The target was the bacterial ribonuclease VapC, a member of a family known as the toxins of toxin–antitoxin systems.

Target sequence: MTVGGYLLDTNIVSELRRKRPEPKLLQWFEAVDDDQLYLSVLTTGEIRRGISRVKDPEKQKELSDWLEITLLPWLGSHLLSVDRHVADVWGNLCGIADRPLPTIDSLLAATAMAHHLALVTRNTSDFQFPELPIINPWDSNLR

Starting design, an 83-residue minibinder: RSMENFVKFILSLDDDKVEEFFDAVMDILEERLSDEEYDEAEEEFKEGLEENDEEALIEFFKKYMKNFPLVLMIQLYSYLFFN

Co-folded model of the target and the binder:
């Protein structure tokens, strides 16, 4: 199956926030065109949650401004919403599943499936869904 | 999501944040370039920043860092503001 790009799981973004991110992850990014990278609104929501917990009001405002004025607009169409199309895919995924699915993970999976993207994550076991290509940069043999 | 908007963000940074961003980019390039390529990239990047040359910076990032704008956006803000 040909994929149109890559949806980054929230834990990929968390790793990029470290002072020294995992070299295998950076090596993976080097091999991928930046135009193929996408984020979910669920991931930027997690960033907002972290900002809301910052106790210094001036720092919180600076980070909020960065998110709202810089990151979100810069992402543009590469910031994927949980819209009606994604919700339909998600509803079908949950309906055919043998057991209840974790909500956030299944919404991320449905987002990737709806947009024909591969999901990039360290936690491949959390995303064992049919028809979803999964990439783990930590386990990659992309030599 | 355009390289022009990314460069405009970089040019809006104050001096200490520009210096940190410069160092972060050059750290990534040091692991990927020969000494000669590194010196050339460093000179090109410094000149673009010093002259506020938007077009030169766009060409610099397309040449050396085309795969890293999202990484740089997240890492710079997280490094400078969360650490």
């Amino acid at each position: 199956m040909t994929v149109g790009g890559y949806l980054l799981d929230t834990n990929i973004v968390s790793e990029l926030r470290r002072k020294r991110p995992e070299p295998k992850l950076l090596q993976w990014f080097e091999a991928v065109d930046d135009d193929q990278l996408y984020l979910s609104v669920l991931t930027t929501g997690e960033i907002r949650r972290g900002i809301s917990r910052v106790k210094d009001p001036e720092k919180q405002k600076e980070l909020s401004d960065w998110l709202e004025i810089t990151l979100l607009p810069w992402l543009g169409s590469h910031l994927l919403s949980v819209d009606r199309h994604v919700a339909d895919v998600w509803g079908n995924l949950c309906g055919i599943a043998d057991r209840p699915l974790p909500t956030i993970d299944s919404l991320l999976a449905a987002t990737a499936m709806a947009h024909h993207l591969a999901l990039v994550t360290r936690n491949t076991s959390d995303f064992q869904f049919p028809e979803l290509p999964i990439i783990n940069p930590w386990d990659s043999n992309l030599r | 999501r355009s390289m022009e908007n990314f460069v405009k963000f970089i040019l809006s940074l104050d001096d200490d944040k520009v210096e940190e961003f410069f160092d972060a980019v050059m750290d990534i390039l040091e692991e990927r370039l020969s000494d000669e390529e590194y010196d050339e990239a460093e000179e090109e990047f410094k000149e673009g920043l010093e002259e506020n040359d938007e077009e030169a910076l766009i060409e610099f990032f397309k040449k050396y860092m085309k795969n890293f704008p999202l990484v740089l956006m997240i890492q710079l803000y997280s490094y400078l503001f969360f650490n």

The site was a largely helical surface, where hydrophobic target residues such as V13, L16, F29, L63, W66, L71 and W74 lay alongside the charged R17, E30, D34 and E62. The binder met it mainly with its C-terminal helix and the preceding loop. Structures and binding effects alike were computed, and none was measured. All mutations were in the binder, each made on the best design so far and compared with it.

## Variant 1: R1S

At the binder's N-terminus, R1 formed a salt bridge and a backbone hydrogen bond with target D34 and lay against target W74, L75 and H78. With R1S, predicted binding was much weaker. No reliable binding pose emerged, so the serine's contacts could not be assigned. Its side chain was probably too short to cover this patch.

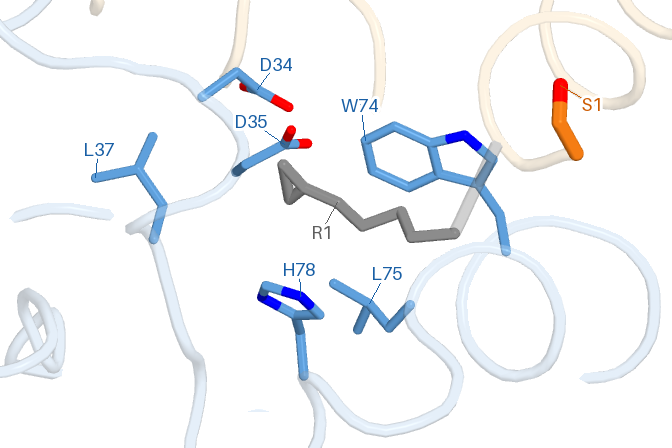
R1S laid onto the earlier design's pose near target D34, W74, L75 and H78, with the old side chain in gray, the new one in orange and target residues in blue. These views use one predicted model apiece and draw its polar contacts as dashes; some don't hold up in repeat predictions, and the text doesn't count them.

## Variant 2: R1K

R1K replaced the same arginine, which spanned target D34, W74, L75 and H78, with another long, positive residue. The modelled interface improved, and the mutation was carried forward. Lysine kept the arginine's contacts and added a hydrogen bond between its own backbone and that of target W74. Its slimmer tip may have let the terminus settle closer.

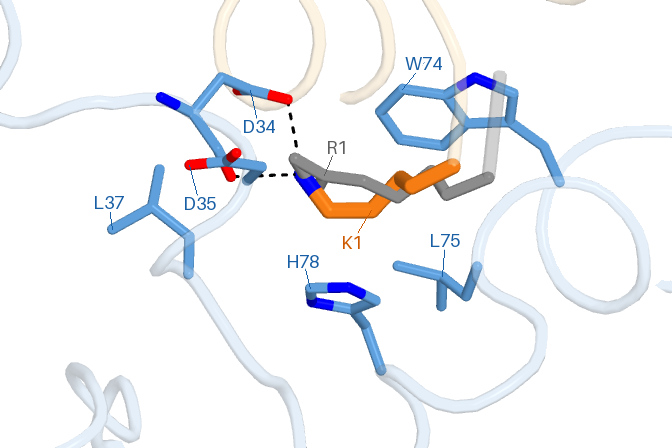
R1K beside target D34, W74, L75 and H78.

## Variant 3: R32N

R32N removed a charge from the binder's second helix, where arginine had rested against target E30 in a salt bridge. The variant came out far behind in the prediction and yielded no dependable pose. Asparagine could not have formed that salt bridge, but without a structure the cause of so large a decline remained uncertain.

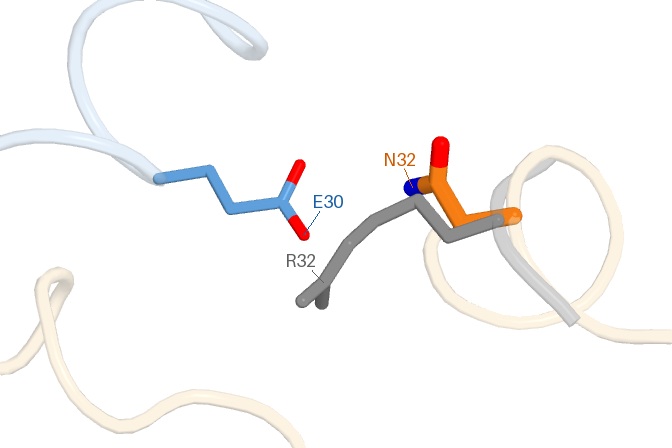
R32N laid onto the earlier design's pose, with target E30.

## Variant 4: I74F

In the binder's C-terminal helix, I74 touched target V13, L16 and R17. The I74F variant was predicted to bind far more tightly and became the best design so far. The ring kept those partners and reached target I47, W66 and L71, apparently filling hydrophobic space that isoleucine had left open. The binder's first helix also gained contacts, with N5 on target I69, F6 on T70 and F9 on D65, while binder K1 lost its salt bridge to target D34.

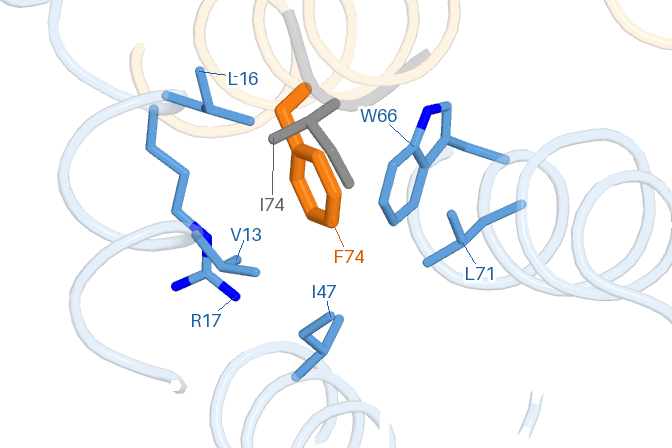
I74F among target V13, L16, R17, I47, W66 and L71.

## Variant 5: K1R

K1R restored the original arginine where lysine now lay against target W74 and H78. The modelled interface deteriorated sharply. Arginine recovered the salt bridge and hydrogen bond to target D34, but the new contacts of binder N5, F6 and F9 disappeared. Anchoring the terminus at D34 may have been incompatible with a more useful placement of the first helix.

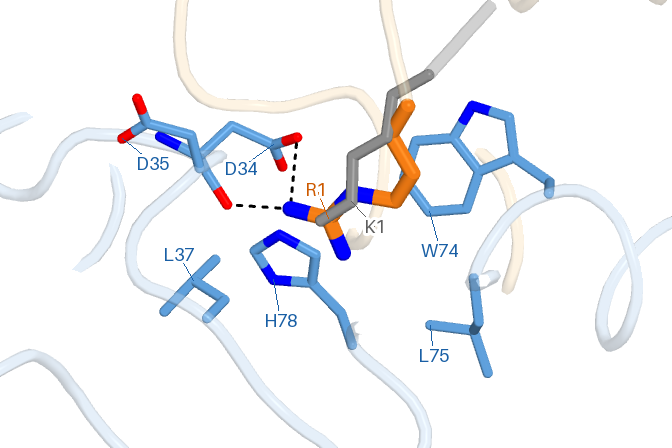
K1R near target D34, W74, L75 and H78.

## Variant 6: R32L

Binder R32, which now touched target L26 as well as pairing with E30, was made hydrophobic by R32L. Predicted binding was essentially unchanged, and arginine was retained. Leucine only grazed target E30, while contacts appeared elsewhere, including binder M73 with target W66. The salt bridge therefore seemed dispensable in this design, so its loss alone was a doubtful explanation for the earlier asparagine result.

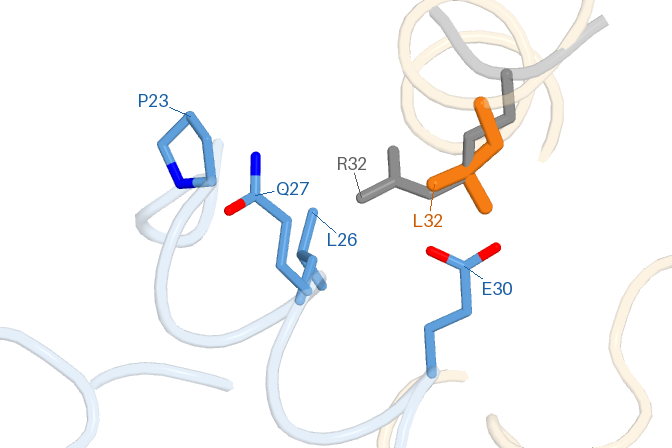
R32L near target L26, Q27 and E30.

## Variant 7: Y77L

Y77L exchanged an aromatic ring for an aliphatic side chain in the binder's C-terminal helix, where tyrosine contacted target R17, I51, L63 and W66. This variant underperformed by a wide margin in silico. Leucine no longer reached target I51, and binder N5 and F9 lost contacts around target I69 and T70. The position probably needed the length and broad face of a ring.

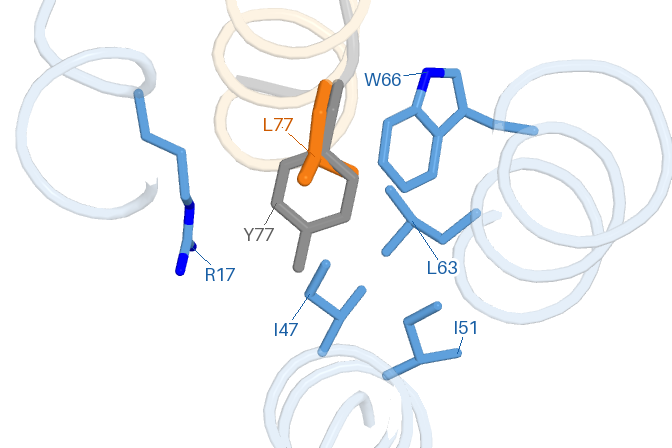
Y77L among target R17, I51, L63 and W66.

## Variant 8: F68Y

F68, in the loop before the binder's C-terminal helix, nestled against target L26, F29 and E30. Adding a hydroxyl through F68Y made predicted binding much weaker. Tyrosine hydrogen-bonded to the backbone of target L26 but stopped packing against L26 and F29, and the binder's first helix lost contacts. Satisfying the hydroxyl may have drawn the ring off its hydrophobic seat.

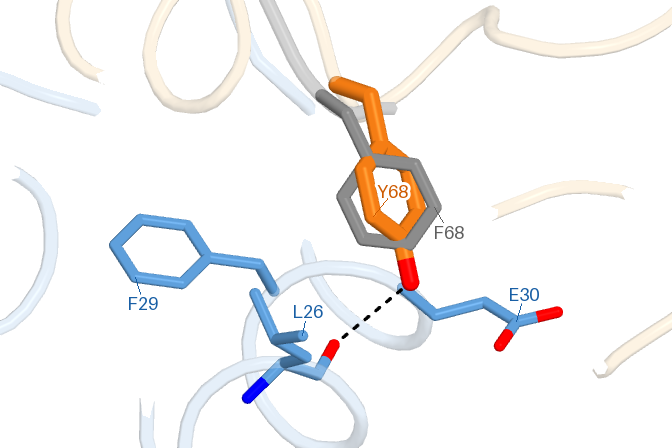
F68Y beside target L26, F29 and E30.

## Variant 9: Q75Y

Binder Q75 hydrogen-bonded to the backbone of target L16 and R18 and touched P21. With Q75Y, the design fell far behind in the prediction. Tyrosine kept only the P21 contact, and binder D14 came close to the similarly charged target E62. The glutamine amide probably suited the exposed backbone at the end of this target helix in a way that a bulky ring could not.

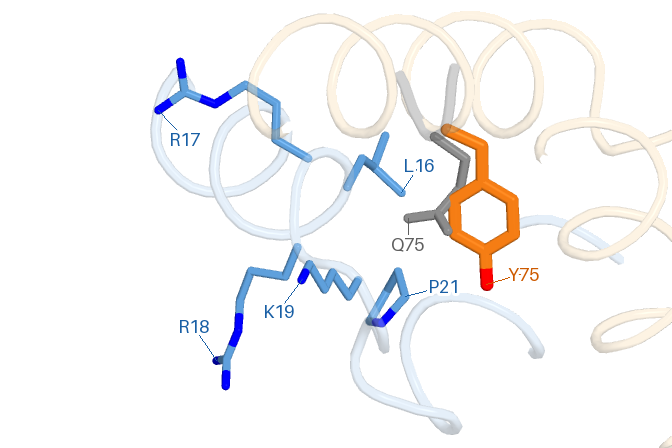
Q75Y near target L16, R18 and P21.

## Variant 10: K17M

K17M substituted an uncharged chain of similar length for the lysine in the binder's second helix that paired with target E62. The variant was predicted to bind far more weakly. Methionine made no persistent contact with the target, and binder N5, F6 and F9 lost contacts too. The charge pair may have helped hold this side of the binder in place.

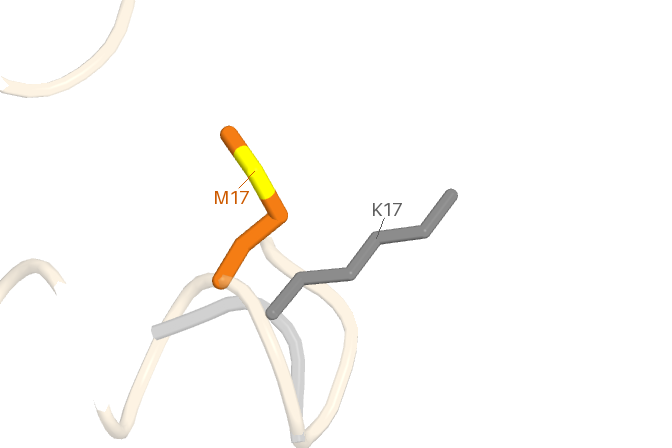
K17M with the old binder laid onto the new pose, where no target residue was close enough to be drawn.

## Variant 11: Y77V

Y77V placed a small, branched residue where binder Y77 met target R17, I51, L63 and W66. The modelled interface deteriorated markedly. Valine touched only target L63 and W66, and nearby binder L80 and F81 lost target E62 and V54, respectively. As with leucine, the side chain appeared too short to fill the space, and valine's low helix propensity may have added to the cost.

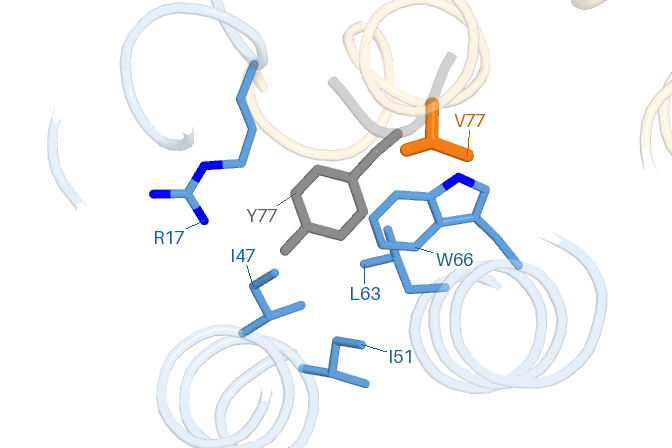
Y77V among target R17, I51, L63 and W66.

## Variant 12: F74V

Binder F74 occupied a pocket formed by target V13, L16, R17, I47, W66 and L71. The F74V variant strongly underperformed in silico. Valine reached only target V13, L16 and R17, as isoleucine had. Binder K1 regained its salt bridge with target D34 while the first helix lost contacts, reversing the shift seen with I74F. This supported the inference that filling the pocket also influenced how the rest of the binder sat.

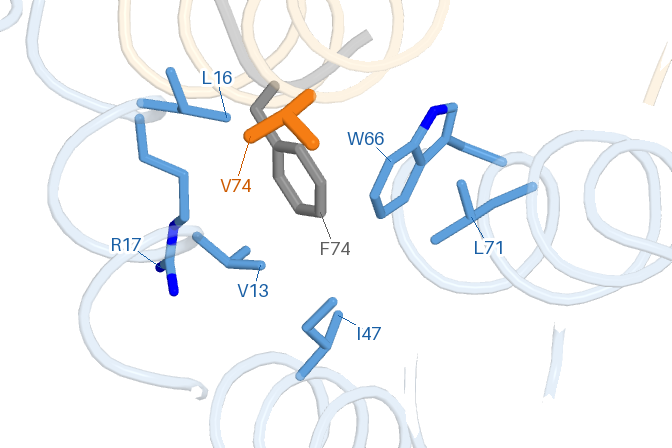
F74V among target V13, L16, R17, I47, W66 and L71.

## Variant 13: S78Y

S78Y enlarged a residue in the binder's C-terminal helix that touched target R17 and hydrogen-bonded to its backbone. The variant came out ahead in the prediction, and the mutation was kept. Tyrosine gave up the hydrogen bond but extended across target R17, R18 and K19. Aromatic rings can lie favorably against the long, positively charged side chains of arginine and lysine, which may explain the gain.

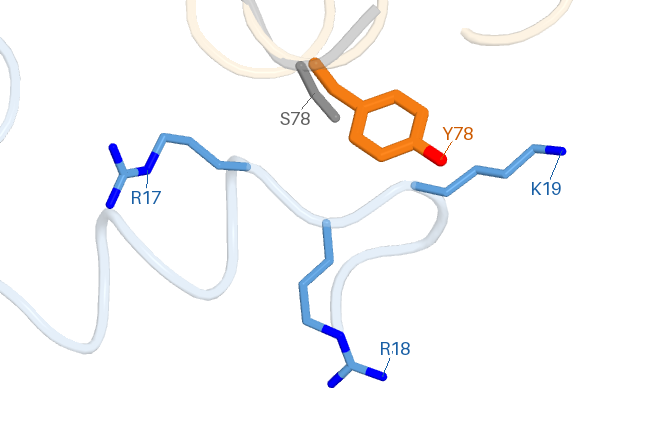
S78Y beside target R17, R18 and K19.

## Variant 14: F74W

F74W introduced a larger ring system where binder F74 contacted target V13, L16, R17, I47, W66 and L71. Predicted binding was much weaker. Tryptophan touched the same residues, but more distant contacts were lost, including binder K1 with target W74 and binder L13 with target E62. The pocket may have been too tight for an indole, forcing the binder to shift.

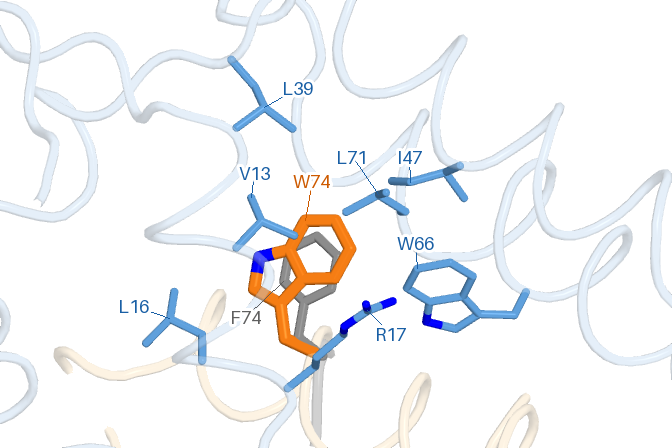
F74W among target V13, L16, R17, I47, W66 and L71.

## Variant 15: M73H

In the binder's C-terminal helix, M73 lay against target T70, L71 and W74, and its backbone hydrogen-bonded to target W66. M73H performed about equally in silico and was not adopted. Histidine preserved these interactions, although binder F9 and L70 lost target I69 and L37, respectively. The position seemed able to accept a more polar residue of similar size.

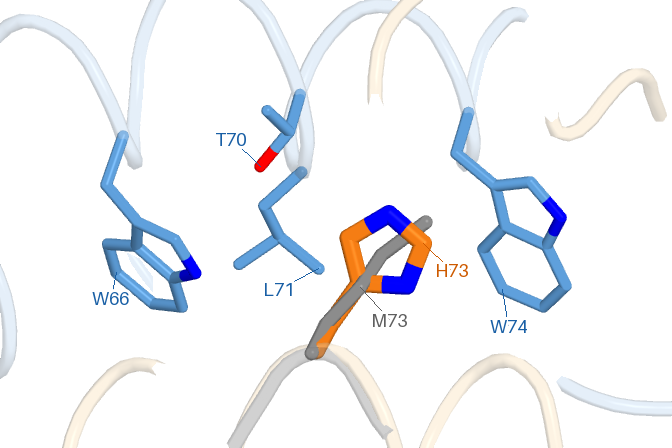
M73H near target W66, T70, L71 and W74.

## Variant 16: D27E

D27E lengthened an acidic side chain in the binder's second helix that formed a salt bridge with target R20. The modelled interface was neither appreciably better nor worse, so aspartate stayed. Glutamate made the same salt bridge, probably because the flexible arginine could accommodate either length.

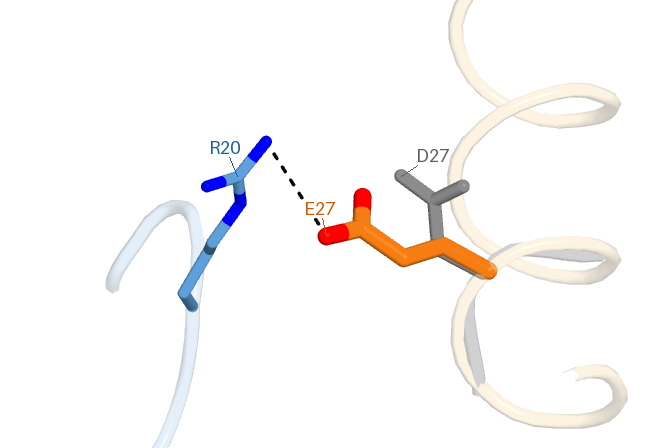
D27E with target R20.

## Variant 17: R32F

R32F put an aromatic ring in place of the binder arginine that paired with target E30. The design was predicted to bind more weakly. Phenylalanine contacted target L26, Q27 and E30, but binder F68 lost its own contact with L26. Since leucine had been tolerated without the salt bridge, competition between the rings for L26 was a plausible cause.

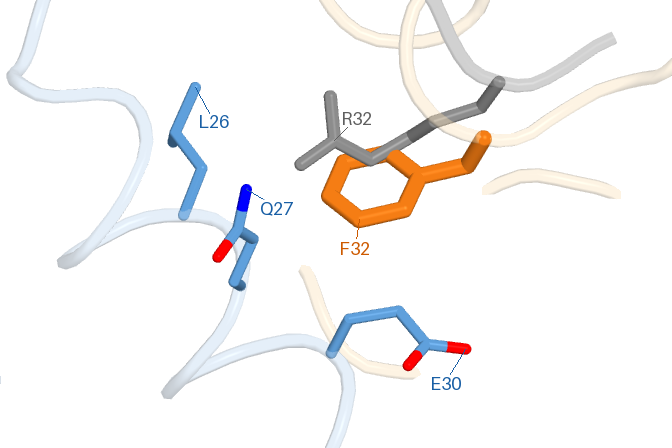
R32F beside target L26, Q27 and E30.

## Variant 18: N67T

N67, in the loop before the binder's C-terminal helix, touched target E30 and hydrogen-bonded to its backbone. N67T finished level in the prediction and was not carried forward. Threonine stayed against target E30 without the hydrogen bond, suggesting that this bond contributed little.

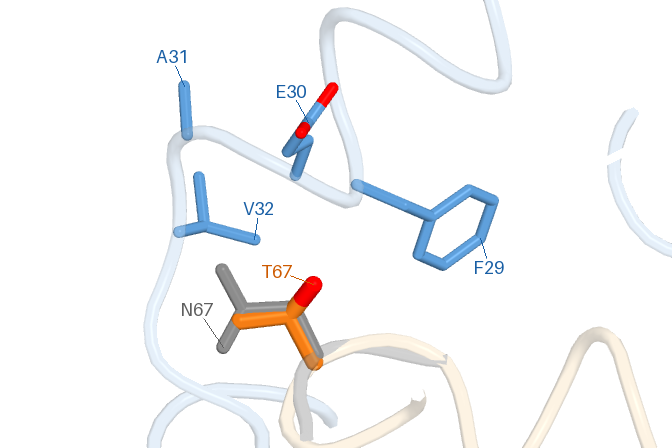
N67T near target F29, E30, A31 and V32.

## Variant 19: Y78L

Y78L replaced the binder tyrosine that lay across target R17, R18 and K19. The variant underperformed in silico. Leucine touched the same residues, while binder R32 and L80 lost packing against target E30 and E62, respectively. Reaching the basic patch was apparently not enough, and the ring's flat face or hydroxyl may have mattered.

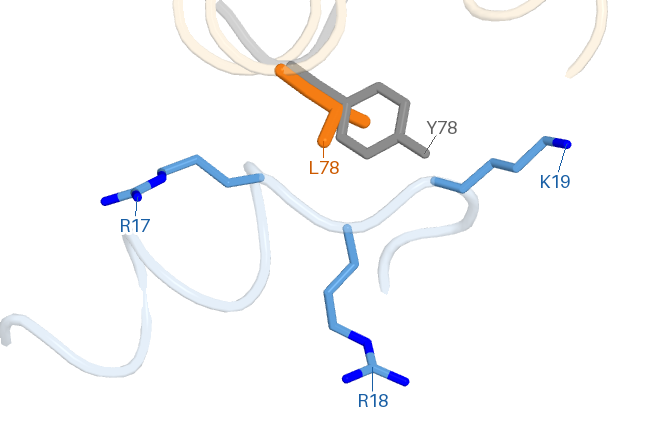
Y78L beside target R17, R18 and K19.

## Overall best design and target preferences

The overall best design combined R1K, I74F and S78Y. It had a confidently modelled interface and was predicted to bind far more tightly than the starting design.

Final sequence: KSMENFVKFILSLDDDKVEEFFDAVMDILEERLSDEEYDEAEEEFKEGLEENDEEALIEFFKKYMKNFPLVLMFQLYYYLFFN

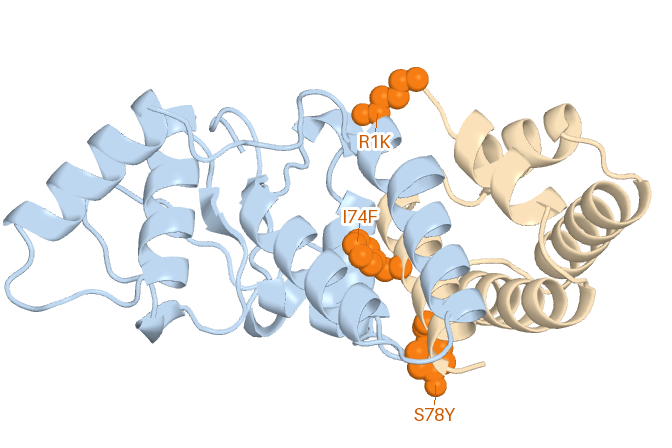
The whole final complex, with the target in pale blue, the binder in pale orange and side chains that differ from the start as orange spheres.

The predictions favored an interface carried by well-fitted aromatic residues on the binder's C-terminal helix and preceding loop. Binder position 74 needed phenylalanine to span the pocket from target V13 and L16 to I47, W66 and L71, with both smaller side chains and tryptophan disfavored. Tyrosine was preferred at binder position 77, against target I51, L63 and W66, and at 78, across target R17 to K19. At binder position 68, phenylalanine suited target L26 and F29 better than tyrosine did.

Among polar residues, the predictions favored binder Q75 against the backbone of target L16 and R18, binder K17 opposite target E62, and lysine over arginine or serine at the N-terminus. There was more latitude at binder positions 27, 67 and 73, while position 32 tolerated leucine but not phenylalanine or, in an earlier design, asparagine. The changes to avoid in these models were shrinking the aromatic anchors, overfilling their pockets, removing the Q75 amide or K17 charge, and gaining a hydrogen bond or salt bridge at the expense of packing by F68 or the binder's first helix.